Editing a minibinder against a Chthoniobacter DUF4864 protein

The target was a DUF4864 domain-containing protein from Chthoniobacter, possibly a single domain of it. Its site combined a face of strands with neighboring helices and loops. The binder had 65 residues and two helices. All structures and binding outcomes here were computed, not measured.

Target sequence: MKTRALLVLMLLVSSVTWSWGADDLKPSDVRIKDALRAVVDAQLNAFRRDDYAGAYVFSDTEFRHQCPLDRFERMVRIGYPAIAHSTSARCGLAFDNGDEATVNVRVFSDGREPVDYQYTLRRDGEIWRITGVTLLKDQTTEV

Starting binder: QDEEDLSEDQKAYSKEEREQFLDLSRKLVKAHREYRARVAASGGNSENAAEEAMAFYMQTPEQLQ

The predicted pose of the binder on its target:
Amino acid sequence: MKTRALLVLMLLVSSVTWSWGADDLKPSDVRIKDALRAVVDAQLNAFRRDDYAGAYVFSDTEFRHQCPLDRFERMVRIGYPAIAHSTSARCGLAFDNGDEATVNVRVFSDGREPVDYQYTLRRDGEIWRITGVTLLKDQTTEV
Amino acid sequence: QDEEDLSEDQKAYSKEEREQFLDLSRKLVKAHREYRARVAASGGNSENAAEEAMAFYMQTPEQLQ
């Protein structure tokens, strides 16, 4: 077996596998979407109860290692007022690859237009945890 | 087959909208993988670890360019 041939094959395989993770996202089935919704709803319910410690445990473990609870609480109260004071939410389109997921969430709050977010989540054993919340648009600017 | 496989929420979006959200999802997943790898390489001992974690948590689509 030629050494150059082996090296070329290993490089080609490595190149092909590098992009698979992000390209493997597919529309989530109902079971996965229901699990994602349950986590999002549970965290929103905790915020409604003013239970930021309870809300915090639904966020990603790596995020919680980097960001203490007191910083998380300020981030949500100041940076996500629609989430902090939500009255309800509607989960929409979701994608996953079995380990990572996104779900579109429209958040309703009193006296405001709805706000659209895309939540990112990661599977942690048997459960999903929130890794981030990306603002898509504020409905107050809708024409 | 596509119509039979679509959920009620998927039917609420045009094909173009579904493709746009999929593209955004791919960008977000990739960005989070890269962030996790960077944090793992540093051992999480960055001087601004909490600020960086919060900035990554709160991204906008424009920040993913």

The binder's first helix lay along the target's strands, from L93 toward T120, and its second met the target's helical residues F63, R71 and M75. Each mutant was made from, and compared with, the best design so far, called the template. All edits refer to the binder.

L24T+S25W+R26W+M58F was predicted to render the binder less potent than the template. In the first helix, W25 spread over target L25, E100 and A101 but gave up serine's hydrogen bonds to target T102 and Q118. Binder V29 also lost its contacts, suggesting crowding, although no edit was tested alone.

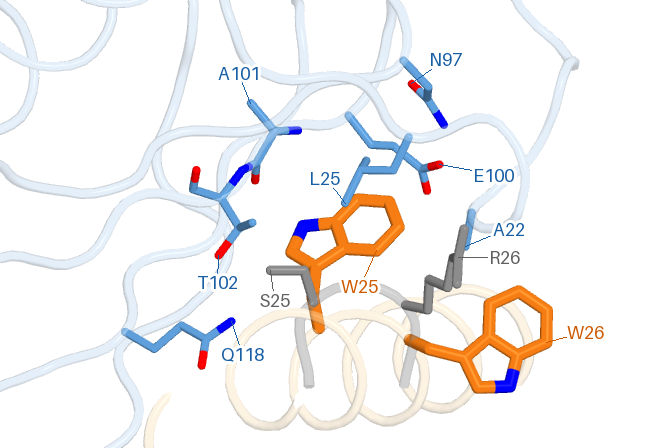
S25W and R26W near target A22, L25, E100 and T102, with old side chains gray, new ones orange and target residues blue. Only one of the repeated predictions is pictured each time, with dashes for its possible hydrogen bonds; some don't hold up in repeat predictions, and the text doesn't count them.

For R26K+H32K, predicted binding moved in neither direction. Histidine's hydrogen bond to target T120 disappeared and K32 only grazed the strands, while K26 settled against target D23. That bond seemed dispensable.

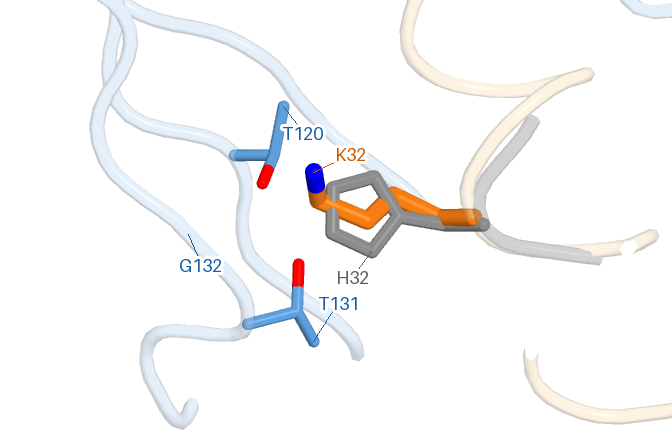
H32K beside target T120, T131 and G132.

E8P+Y57W was a non-event for predicted binding. P8 lay away from the target. In the second helix, W57 lacked tyrosine's hydrogen bond to target S59 but kept the contacts with target F63 and M75 and the backbone bond to target V133. Either aromatic ring apparently suited this pocket.

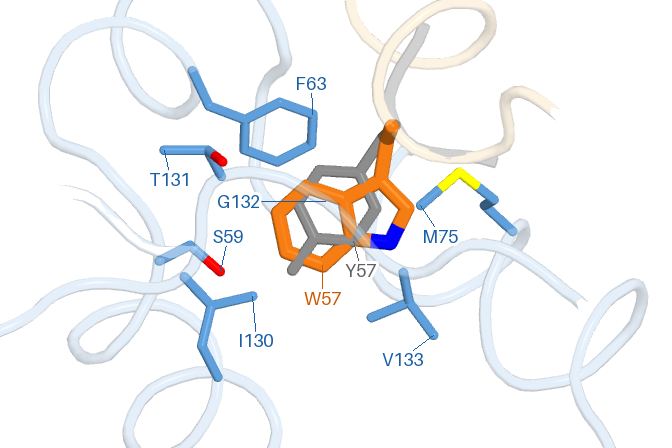
Y57W among target F63, M75, I130 and V133.

The computed outcome of H32L+A49N was no real change in binding. L32 touched target T120 without hydrogen bonding, and N49, in the second helix, gained a hydrogen bond to target Q66. Either both changes were minor or they offset each other.

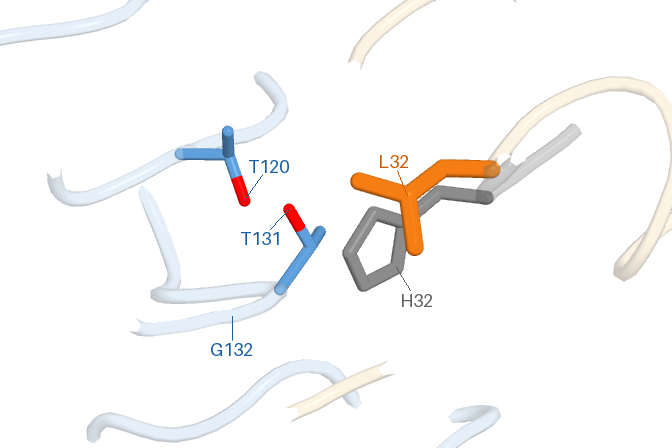
H32L beside target T120, T131 and G132.

The predicted effect of R26F+A53V on binding was negative. F26 rested against target G21 and A22, while V53 kept alanine's contact with target F63 and added target Q66. The contacts did not explain the loss, though β-branched valine generally suits a helix less well than alanine.

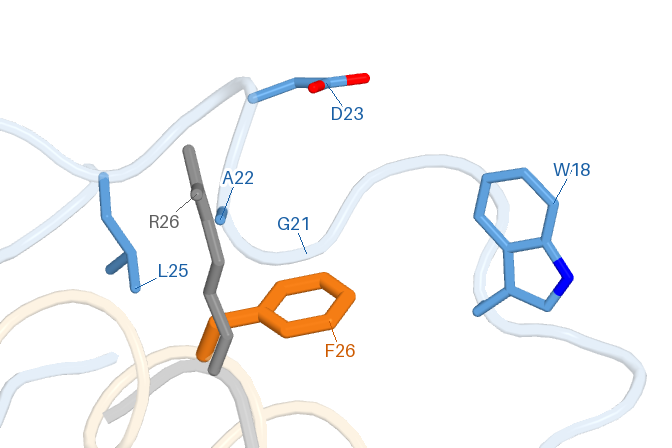
R26F near target G21, A22 and D23.

F21Q+R26M was expected to leave the binder about as potent as the template. Q21 lay against target L93 and N104, as phenylalanine had, and M26 reached target L25. An aromatic ring thus appeared unnecessary at position 21.

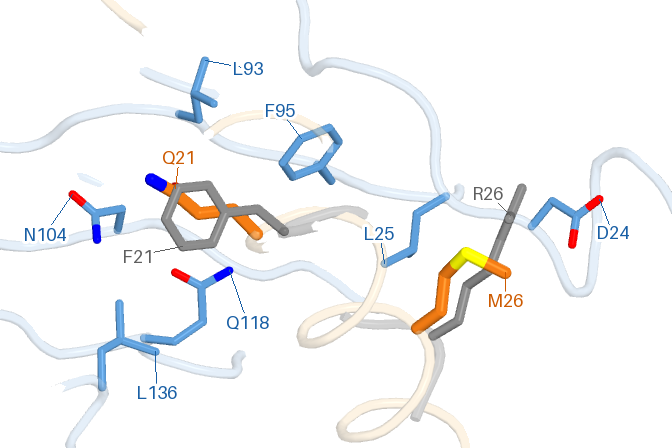
F21Q and R26M with target L25, L93 and N104.

With H32Y+R33S+M54F+Y57I, predicted binding went sharply downward. I57 lost tyrosine's contacts with the target strand from T131 to V133, including the backbone bond. F54 kept target M75 but lost target C67 and R71. Both S33 and the unedited R36 lacked the former salt bridges to target E100. Several attachments went together, so no one edit could be blamed.

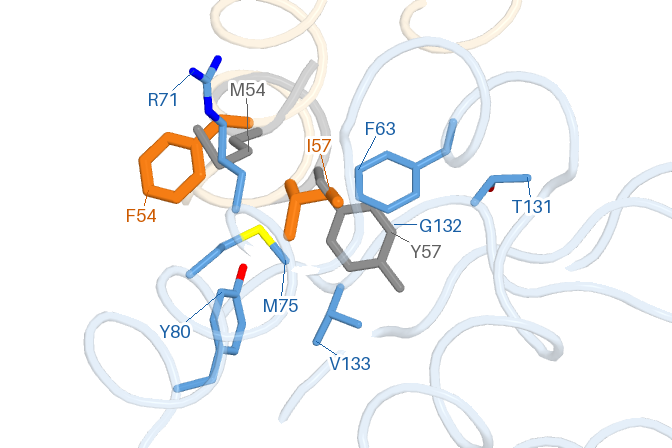
Y57I and M54F among target F63, R71, M75 and V133.

Q10L+M54D amounted to a loss for modelled binding. L10, in the opening loop, let go of target L93. D54 formed a salt bridge with target R71 but no longer reached target C67. The new charge pair may have been poor compensation for methionine's long, nonpolar side chain.

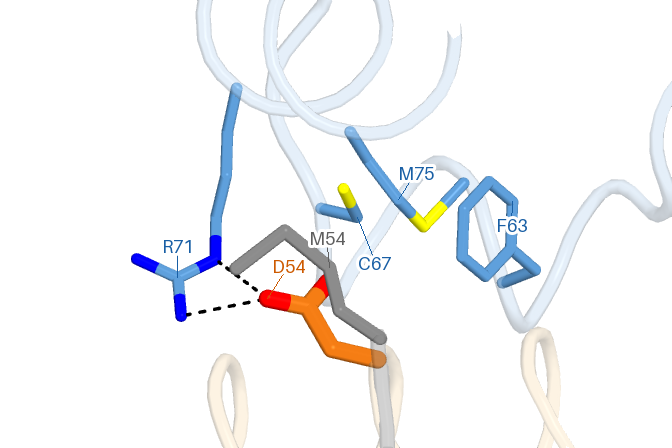
M54D beside target C67, R71 and M75.

The outcome of D9L+V29T+R36W+M58I was a predicted loss of binding. L9 gave up a salt bridge to target K33, and W36 traded one with target E100 for contacts with target E62 and F63. T29 retained valine's partners, while I58 lost target G79. The missing charge pairs were a plausible cause.

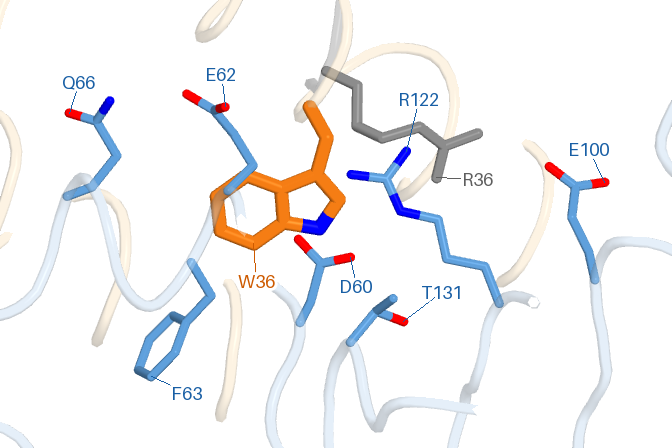
R36W among target E62, F63, E100 and R122.

The effect of A12P+Q20R+S25G+V29L on predicted binding was positive, and this mutant became the template. P12 and R20 had no lasting target contact. G25 shed serine's hydrogen bonds, while the longer L29 kept target L25 and E100 and also reached target T120. The backbone of binder F21 gained a hydrogen bond to target Q118. A smaller residue one turn from a larger one may have seated the helix better, but the four edits were never separated.

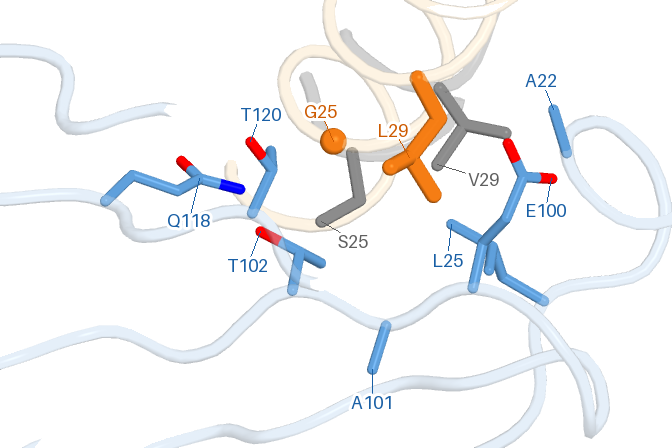
V29L and S25G facing target L25, E100, T102, Q118 and T120.

K11Q+M54Y was predicted to make the binder far less potent than the new template. Position 11 was out of contact before and after. Y54, like F54 earlier, held target M75 but lost target C67 and R71. A rigid ring probably could not follow the surface that flexible methionine covered.

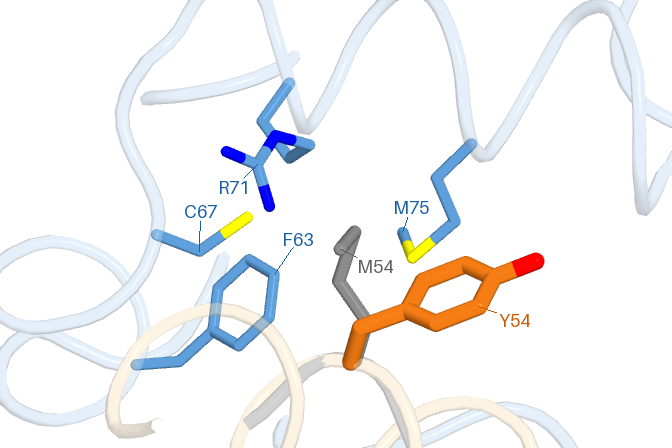
M54Y beside target C67, R71 and M75.

For R36W+V39S, the direction of computed binding was downward. S39 gained a hydrogen bond to target Q66, but W36 again turned toward target E62 and F63, abandoning target E100 and R122. Arginine's attraction to target E100 seemed to outweigh any repulsion from target R122.

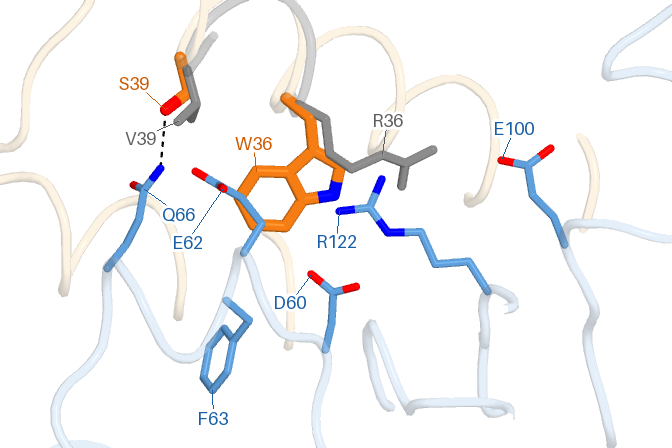
R36W and V39S near target E62, F63, Q66 and E100.

R26V+L28V made little difference to predicted binding. V26 touched target D23 and L25. The shorter V28 lost target Q118 but still met target T120, which was apparently enough.

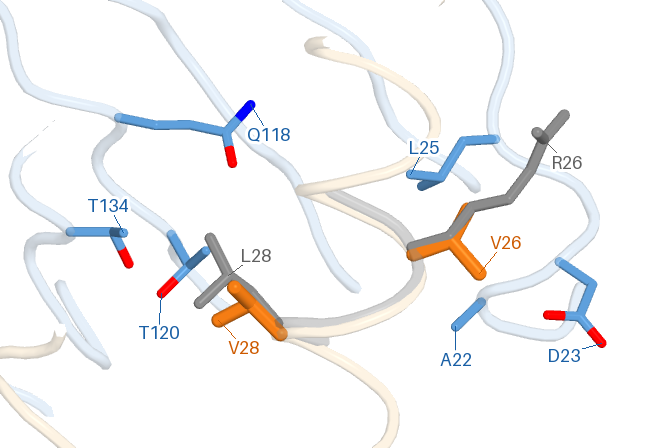
L28V and R26V with target D23, L25, Q118 and T120.

The modelled outcome of D2T+F21P+L28G+L29F was a large loss of binding. T2 stayed clear of the target, and F29 added target A101 to leucine's partners. However, P21 lost target L93 and N104, and G28 had no stable contact. Proline and glycine also tend to destabilize helices, which may have compounded the loss.

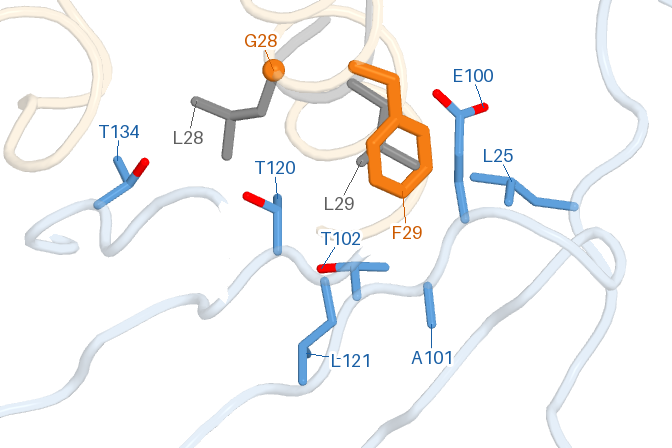
L29F and L28G facing target L25, E100, A101 and T120.

F21H+L28I+L29R+R36I had a negative effect on predicted binding. H21 made hydrogen bonds to target T102, N104 and Q118, and I28 kept target T120. R29 formed a salt bridge with target E100 but lost target T120, while I36 gave up its own bridge to target E100. The added polar bonds apparently did not repay what positions 29 and 36 surrendered.

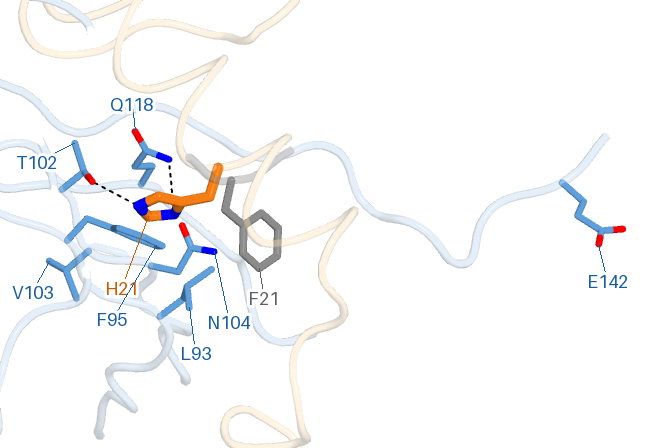
F21H among target L93, T102, N104 and Q118.

H32K+Q59I was predicted to render the binder more potent, and both edits entered the template. K32 stayed against target T131 without histidine's bond to target T120. I59, just beyond the second helix, kept the backbone hydrogen bond to target T134, and binder A50 gained contact with target R71. H32K had earlier appeared in a neutral mutant, hinting that Q59I mattered, perhaps because isoleucine favors an extended backbone. The template had changed since then, however, and the contacts gave no clear answer.

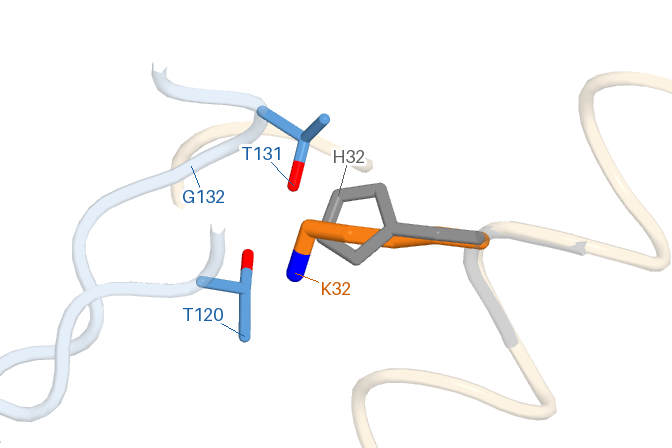
H32K next to target T120, T131 and G132.

With E3L+R33Y, computed binding showed no real shift. L3 lay off the interface. Y33 lost arginine's salt bridge to target E100, but binder R36 kept its own, suggesting that the bridge from position 33 was expendable.

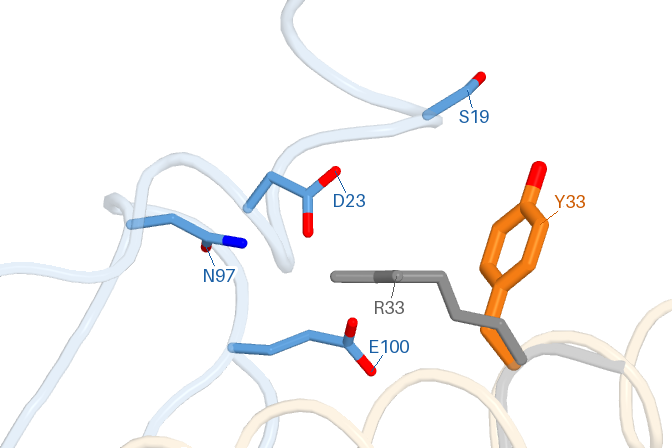
R33Y near target N97 and E100.

The best design overall therefore carried A12P+Q20R+S25G+V29L+H32K+Q59I. Its predicted binding was far better than the starting binder's, and its interface was modelled with confidence.

Final binder: QDEEDLSEDQKPYSKEERERFLDLGRKLLKAKREYRARVAASGGNSENAAEEAMAFYMITPEQLQ

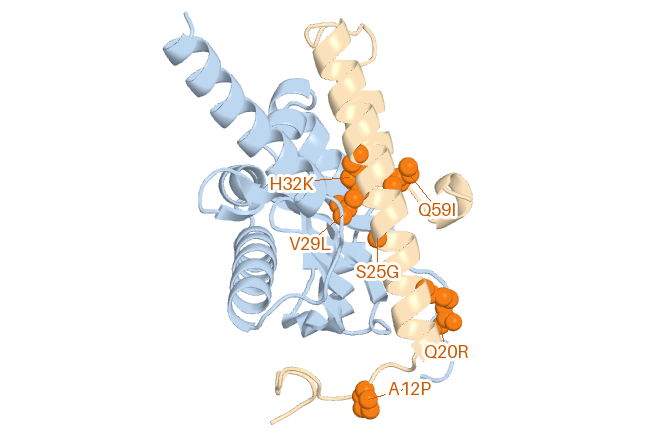
The final complex, with the target pale blue, the binder pale orange and side chains that differ from the start as orange spheres.

Against the target's helices, the predictions favored flexible methionine at binder position 54, spanning target C67, R71 and M75. They favored tyrosine or tryptophan at 57, lying between target F63, M75 and the strand at V133. Methionine at 58 and isoleucine at 59 continued this patch, with backbone hydrogen bonds running from 57 and 59 to target V133 and T134.

Along the target's strands, they favored phenylalanine or glutamine at 21, glycine at 25 together with leucine at 29, leucine or valine at 28 against target T120, and arginine at 36 paired with target E100. Positions 26, 32 and 33 accepted some variety, with lysine retained at 32.

Mutants were predicted to bind less well when they carried a ring or aspartate at 54, a nonpolar residue at 36, tryptophan at 25, isoleucine at 57, or proline at 21 with glycine at 28. Because edits always came in groups, the repeated results at 54 and 36 were the firmest warnings.